Editing a nanobody against ribosomal protein bS20

The target is small ribosomal subunit protein bS20 from Enterobacterales: MKSSKKRIKQSEKLRRNNMRRKSMIKTFTKRVLSFLSNKDIEQAKYYFNRVQSILDRFSQKNVIHRNKASRKKSRLSKKINQISKLL

The starting nanobody, numbered sequentially: QVQLVESGGGLVQAGDSLRLSCAASGRTGIFYLMGWFRQAPGKERERVASINLSGSKTDYADSVKGRFTISRDNAKRTLYLQMNTLKPEDTAVYYCAAADGDLNLYWGQGTQVTVSS

Computed backbone of the complex, before any changes:
């Protein structure tokens, strides 16, 4: 009877982990914006790389998400490079 | 739809002053970074000045330090460039640029500044 009780616990654990990762992406994105608004490009790049790393790990669980993650990474990198010219 | 519209360009003589304005039209969020760029004929576009959201951090090209002052009015969503002691080498099309909270970069259409000797 390894059954529905075990599946429910595993589902709840996965849900909590995904919510934690979404929260980290949100927090680190806010930090990128804060550092850009203070013209601190080095710290902005650091948290930008952290967001990209989290996106990469999240996408490795799904091929469709992997293609989406790659496009998001490329677009995000292009944006930060263009914005760095304002610094 | 966001548009940046520059104004205040014109023909002036060396030593004169001009004030450029850049007004954002459309409903947008906050512009976290704003700046002025310029492009003279046959040259690449260069950054002239930039300013962060609060106005506490600015940066200037060496060629304009001490002569130009960037400022912004966040309530009016307007960026300014005060250009003093203008020189013929300041002749260029001046462009406004702004970055929003989604890291989108917007450009204005440009305003011509011509400084005669």
């Amino acid at each position: 009877m390894k059954s529905s009780k075990k599946r429910i616990k595993q589902s709840e654990k996965l849900r909590r982990n995904n919510m934690r990762r979404k929260s980290m992406i949100k927090t680190f994105t806010k930090r990128v914006l804060s550092f850009l608004s203070n013209k601190d490009i080095e710290q902005a790049k650091y948290y930008f790389n952290r967001v990209q790393s989290i996106l990469d790990r999240f996408s490795q669980k799904n091929v469709i998400h992997r293609n989406k993650a790659s496009r998001k990474k490329s677009r995000l990198s292009k944006k930060i490079n263009q914005i760095s010219k304002l610094l | 739809q966001v548009q940046l519209v520059e104004s205040g360009g014109g023909l002036v003589q060396a030593g004169d002053s001009l004030r450029l304005s850049c007004a954002a039209s459309g409903r947008t969020g906050i512009f976290y970074l704003m700046g002025w760029f310029r492009q003279a004929p046959g040259k690449e576009r260069e950054r002239v000045a930039s300013i962060n959201l609060s106005g506490s951090k600015t940066d200037y090209a060496d060629s304009v330090k001490g002569r130009f002052t960037i400022s912004r009015d966040n309530a009016k969503r307007t960026l300014y460039l005060q250009m003093n002691t203008l020189k013929p080498e300041d002749t260029a099309v001046y462009y406004c640029a702004a970055a929003d909270g989604d890291l989108n970069l917007y450009w204005g259409q440009g305003t011509q500044v011509t400084v005669s000797s």

Every structure here is computed, and every binding outcome is judged from those models rather than measured.

1. We begin with L53N/T58D/G101W/L105E, and predicted affinity falls sharply from the starting design, our reference. The variant has no reliable pose. In the binder's CDR3, Leu105 had rested against target Gln82 and Leu86, so a charge there may be costly, as may bulk at 101. With simultaneous edits, we cannot assign blame.

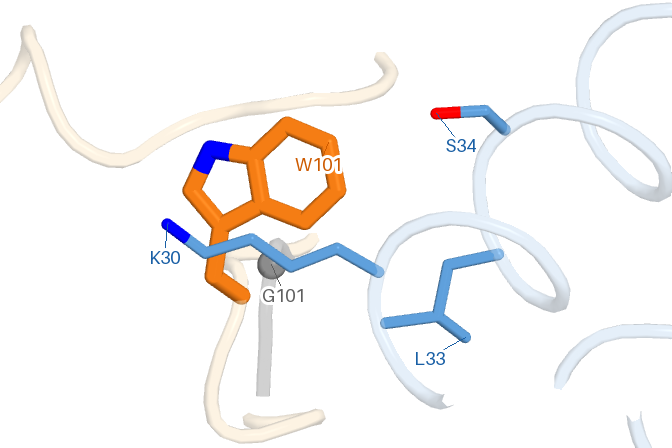
G101W is shown near target Lys30, Leu33 and Ser34, with the old side chain gray, the new one orange and target residues blue. Here and below, any dashes link polar atoms that lie close in one sampled model; a bond that most other predictions lack is treated as absent in the text.

2. N104E, in CDR3, leaves predicted binding about the same. The binder's asparagine only grazed target Lys79, whereas glutamate forms a salt bridge with it. Exposed charge pairs often gain little over contact with water, which may apply here. The reference stays.

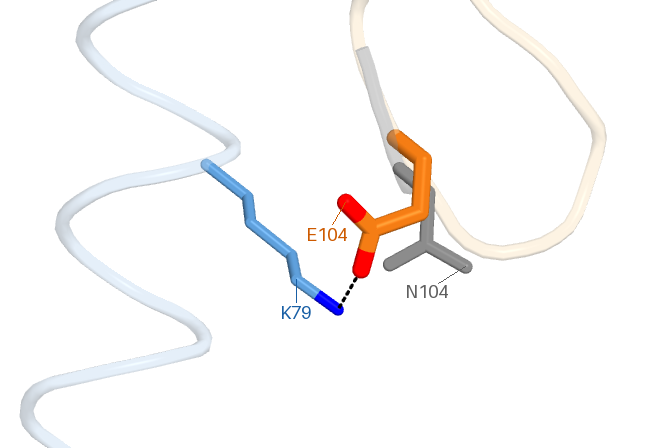
N104E is shown with target Lys79.

3. With L33V/N52L/G101F/L105I, predicted binding is weaker, and no dependable pose emerges. Binder Leu33, in CDR1, had lain against target Ser37, Lys39 and Leu86, and binder Asn52, in CDR2, against Lys39. All the replacements are hydrophobic, so shape may matter as well as greasiness, though no edit is isolated.

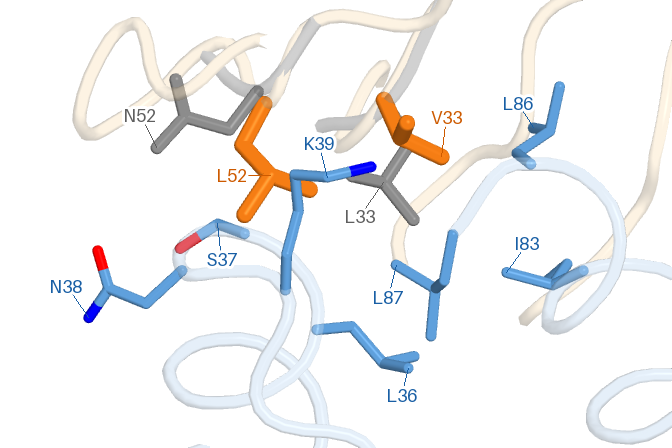
L33V and N52L are laid onto the earlier pose, near target residues including Ser37, Lys39 and Leu86.

4. Next comes S50M/N52W/A99K/L103E, and predicted affinity drops steeply. The model cannot place this binder with confidence. Its Ser50 had hydrogen-bonded to target Lys39 and the Leu86 backbone, while its Leu103 covered target Leu33, Leu36, Lys79 and Ile83. Removing that hydroxyl or bringing charges onto a largely nonpolar patch could each contribute.

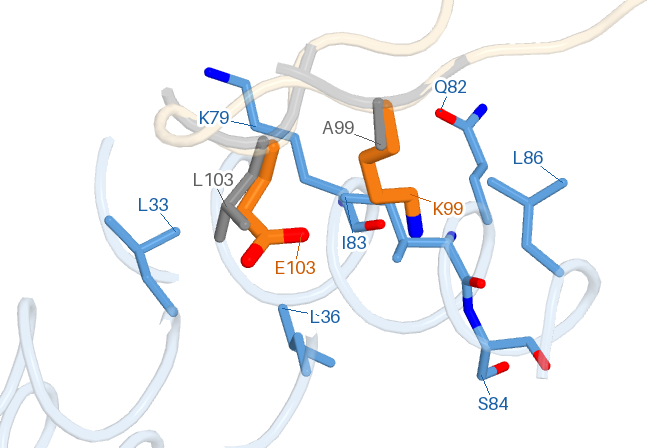
L103E and A99K are laid onto the earlier pose, near target residues including Leu33, Lys79, Ile83 and Leu86.

5. G101S makes no appreciable difference to predicted affinity. This CDR3 glycine just brushed target Leu33, and serine finds no lasting contact. Binder Leu103 also stops touching target Lys79. The position seems peripheral enough to tolerate a small polar group, and we keep the reference.

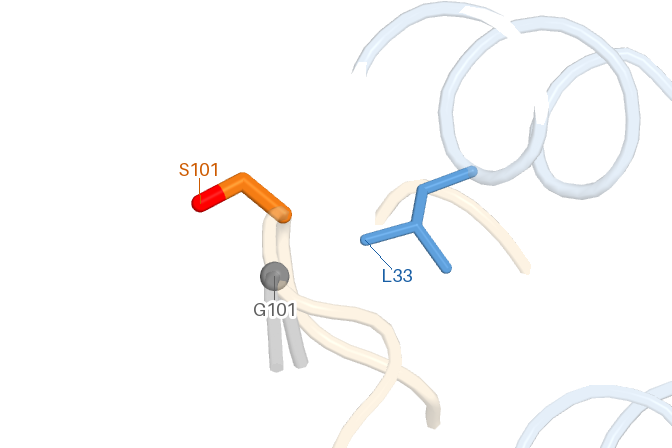
G101S is shown with target Leu33.

6. For N104D, predicted binding is essentially unchanged. Aspartate turns the binder's faint contact with target Lys79 into a salt bridge, just as glutamate did. Either acid reaches the lysine, but neither displaces the reference.

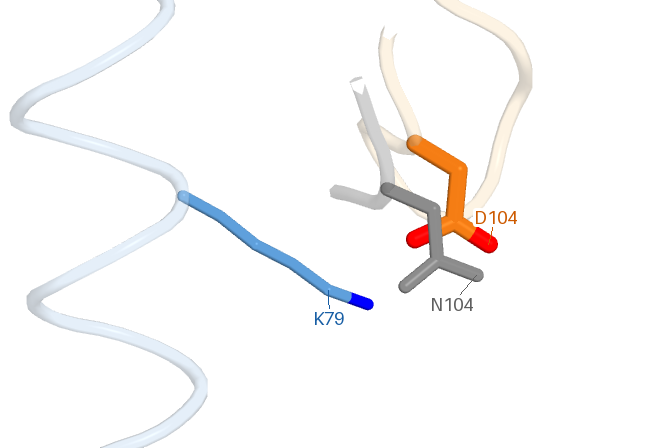
N104D is shown with target Lys79.

7. Now we try Y32N/A99L/L103Y/N104E, and predicted affinity rises. In CDR3, Leu99 presses against target Ile83 and Leu86, which alanine hardly reached. Binder Tyr103 keeps target Leu33 and Ile83, trading Leu36 and Lys79 for Ser34 and Ser37. Binder Asn32 retains little of the old tyrosine's contact with Ser37, and Glu104 only skims Lys79. Fuller coverage of the target's helices is a plausible cause, but the credit belongs to the set. This becomes the reference.

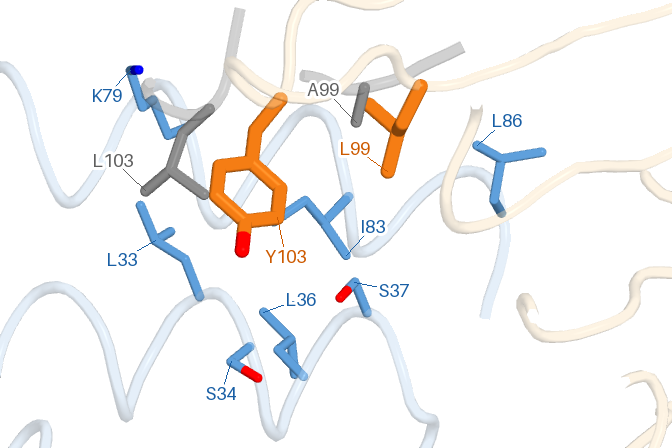
L103Y and A99L are shown with target residues including Leu33, Ser34, Ser37, Ile83 and Leu86.

8. G35Y, at the end of CDR1, makes predicted binding weaker. Tyrosine does meet target Leu86, which glycine scarcely touched, and the binder's framework Arg47 gains a hydrogen bond to that residue's backbone. But the pose shifts, and binder Leu33 loses target Lys39, Leu86 and Leu87. The ring is probably too large for this space, so we leave it out.

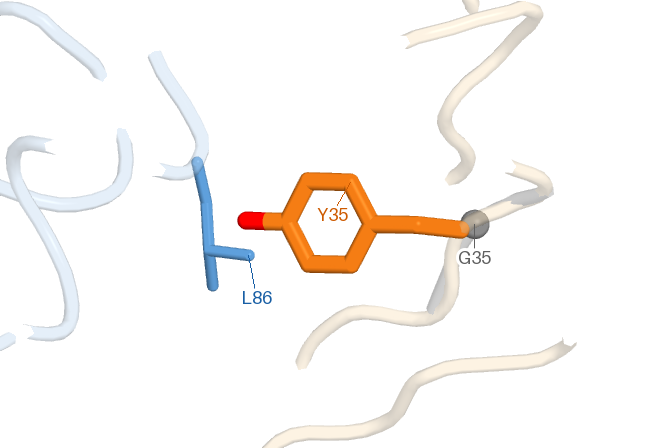
G35Y is shown with target Leu86, the old binder laid onto the new pose.

9. With L53Q, in CDR2, predicted binding is stronger. Neither side chain makes a steady contact with the target. Elsewhere, binder Tyr103 gains a backbone hydrogen bond to target Lys79 and leaves Ile83, while binder Leu99 leaves target Leu86. These contacts do not really explain the gain. Gln53 joins the reference.

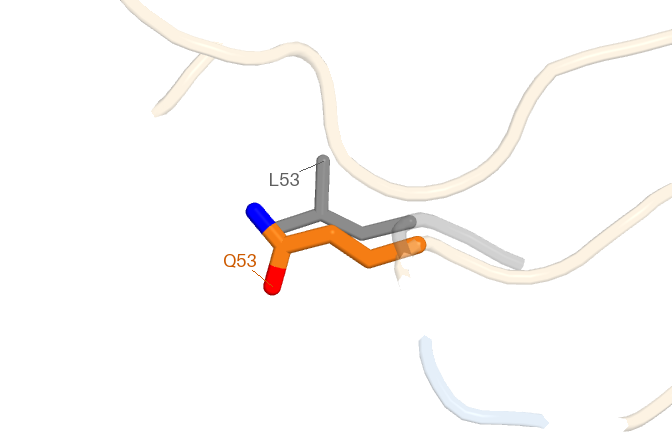
L53Q is shown with no target residue close enough to draw.

10. S50R sends predicted affinity far down. In the reference, this CDR2 serine hydrogen-bonds to target Lys39 and to the backbone of Leu86 and Leu87. With arginine there is no credible pose. A long, positive side chain probably cannot fit a site suited to a small hydroxyl, especially beside a lysine.

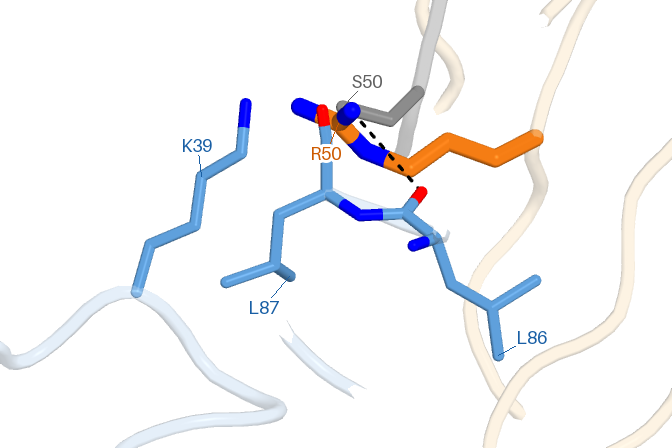
S50R is shown with target Lys39, Leu86 and Leu87.

11. Predicted affinity falls with K57R, also in CDR2. The binder's lysine lay along target Lys39 and formed a salt bridge with Asp40. Arginine stays against Lys39 and hydrogen-bonds to its backbone, but the bridge is gone. The backbone bond to target Lys79 also passes from binder Tyr103 to Asp102. Keeping the charge is apparently not enough when it no longer pairs with Asp40.

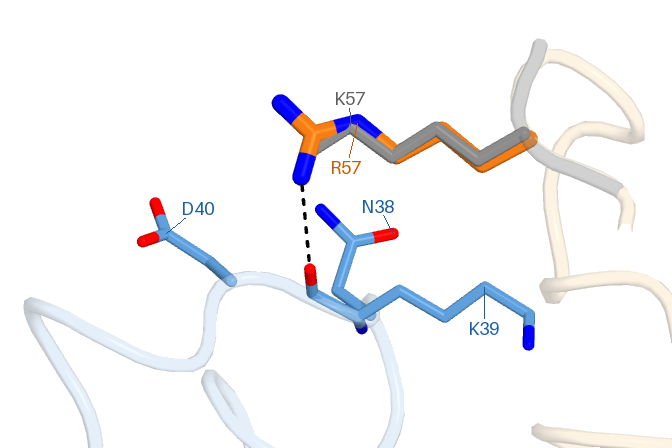
K57R is shown with target Asn38, Lys39 and Asp40.

12. I51F/D59K/Y103S/L105Q gives much weaker predicted binding, with no settled pose. Binder Asp59 had a salt bridge to target Lys39, and the edit reverses its charge. Serine removes the ring that covered target Leu33, Ser34 and Ser37, and glutamine replaces a nonpolar partner of target Leu86. Any of these could matter, as could the added bulk at 51.

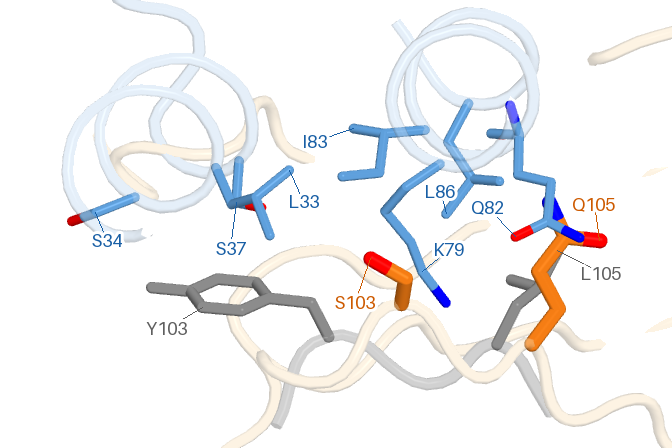
Y103S and L105Q are laid onto the earlier pose, near target residues including Leu33, Ser37, Gln82 and Leu86.

13. On making N52E, we see a large fall in predicted affinity. Binder Asn52 had hydrogen-bonded to target Asn38 and nestled against Asn38 and Lys39. Glutamate leaves the pose uncertain. An acid might seem a good match for Lys39, but it is longer, cannot donate a hydrogen bond as the amide can, and may be repelled by target Asp40.

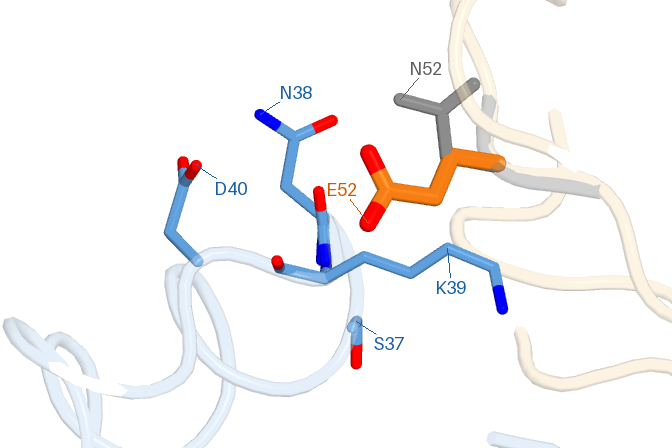
N52E is laid onto the earlier pose, near target Ser37, Asn38, Lys39 and Asp40.

14. K57Y leaves predicted binding weaker than the reference. The ring lies against target Lys39 and Leu87 but cannot form the salt bridge with Asp40. Other contacts reshuffle, with binder Leu99 regaining target Leu86 and binder Leu33 losing Lys39. Both single replacements at 57 give up the bridge, which suggests that it matters more than the contacts gained.

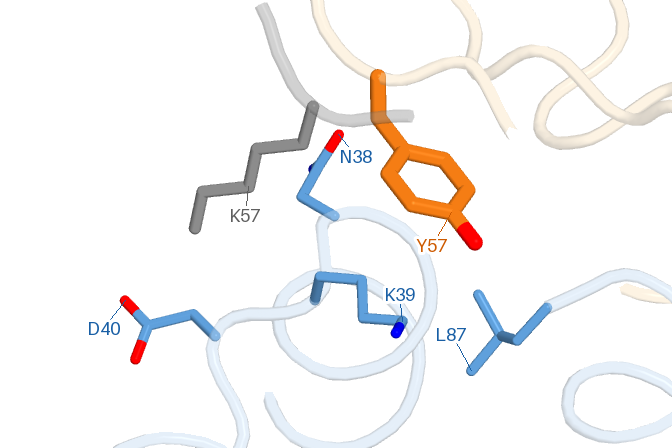
K57Y is shown with target Asn38, Lys39, Asp40 and Leu87.

15. With L33Y/G35K/A97Q/L105T, predicted affinity falls a long way, and the binder has no trustworthy placement. All the edited positions had touched target Leu86, though Gly35 only faintly. Surrounding that leucine with larger or more polar groups probably spoils its hydrophobic seat, but we cannot separate the effects.

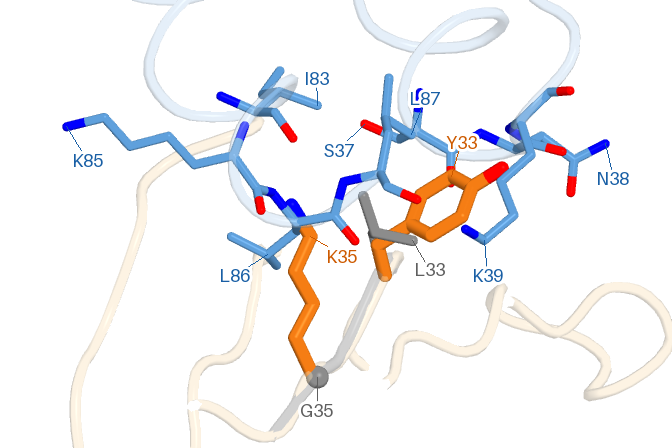
L33Y and G35K are laid onto the earlier pose, near target residues including Ser37, Lys39, Leu86 and Leu87.

16. Predicted binding is far weaker for G35S/S50L/K57Y/E104T. Binder Leu50 touches target Lys39 but loses all the serine's hydrogen bonds. Tyr57 again gives up target Asp40, and Thr104 loses the salt bridge that Glu104 makes with target Lys79 in the current reference. Binder Ser35, like glycine, hardly reaches target Leu86. K57Y was harmful alone, and the lost bonds at 50 plausibly add to the cost.

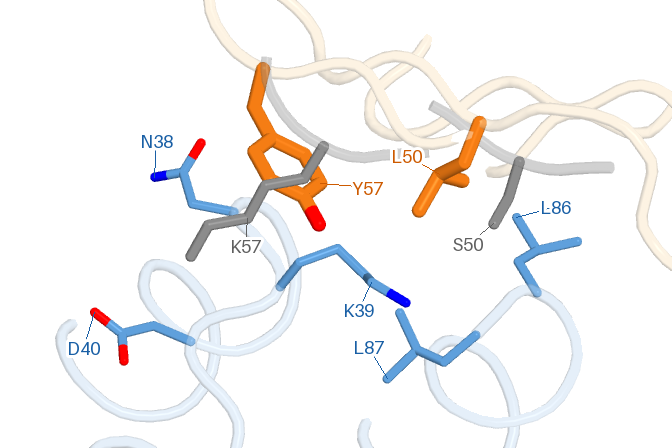
S50L and K57Y are shown with target Asn38, Lys39, Asp40, Leu86 and Leu87.

17. L33G brings a steep drop in predicted affinity. The binder's leucine spanned target Ser37, Lys39, Leu86 and Leu87, and glycine keeps only glancing contacts. Binder Ser50 also loses its hydrogen bond to the Leu86 backbone, and Lys57 its bridge to target Asp40. The leucine seems both to fill the interface and to steady its neighbours.

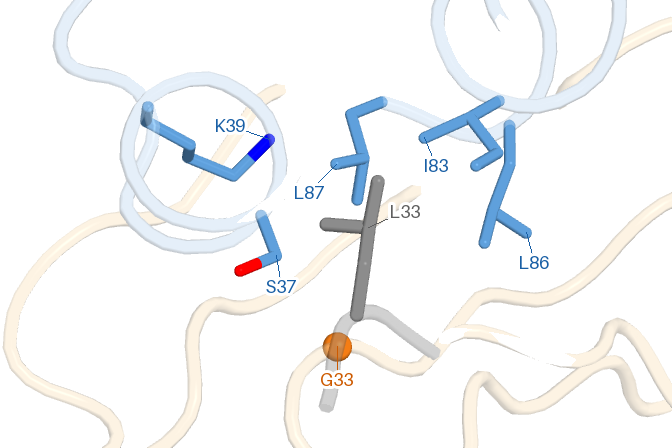
L33G is shown with target Ser37, Lys39, Ile83, Leu86 and Leu87.

18. With G35A, predicted affinity rises. The added methyl group settles against target Leu86, which glycine only brushed. The gain comes even though binder Phe37 loses target Lys85 and binder Asp59 loses its salt bridge to Lys39. Alanine appears to fill a small nonpolar gap that tyrosine overfilled and serine did not engage. It enters the reference.

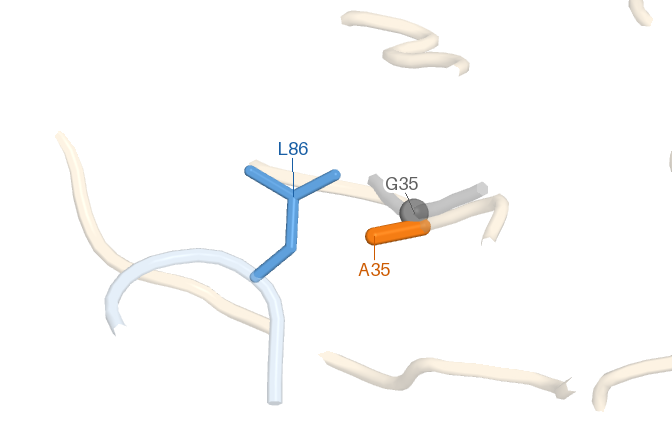
G35A is shown with target Leu86.

The best design carries Y32N/G35A/L53Q/A99L/L103Y/N104E. Its predicted binding is far stronger than the start's, with moderate confidence in the modelled interface.

Its sequence is: QVQLVESGGGLVQAGDSLRLSCAASGRTGIFNLMAWFRQAPGKERERVASINQSGSKTDYADSVKGRFTISRDNAKRTLYLQMNTLKPEDTAVYYCAALDGDYELYWGQGTQVTVSS

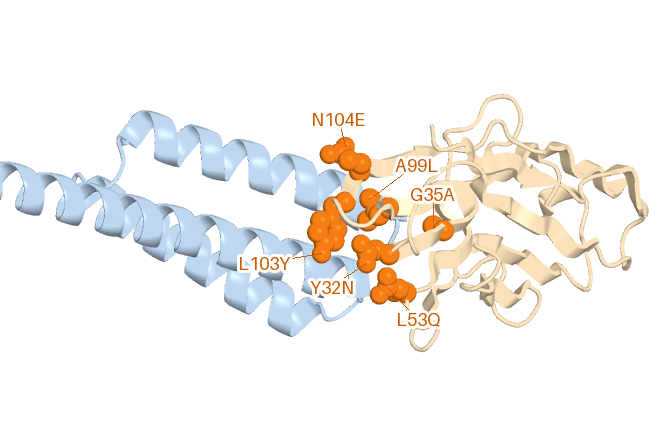
The final complex is shown with the target pale blue, the binder pale orange and the side chains that differ from the start as orange spheres.

So what does this target want? The predictions favor a snug hydrophobic seat for target Leu86, built from binder Leu33, Ala35, Phe37 and Leu105, with Arg47 alongside. Position 33 does best with leucine, and 35 with just a methyl group. Along the target's helices, they favor binder Leu99 against Ile83 and Tyr103 across Leu33, Ser34 and Ser37, although those edits were only tested within a set.

The polar contacts appear to need exact side chains: binder Ser50 for target Lys39 and the backbone of Leu86 and Leu87, Asn52 for target Asn38, and Lys57 for target Asp40. Glutamine is favored at binder position 53 for reasons the contacts leave open, while an acid at 104 adds little by itself. The predictions argue against emptying position 33, putting bulk at 35, enlarging or charging 50 and 52, or replacing Lys57, and sets of edits that put polar groups around target Leu86 also fare poorly.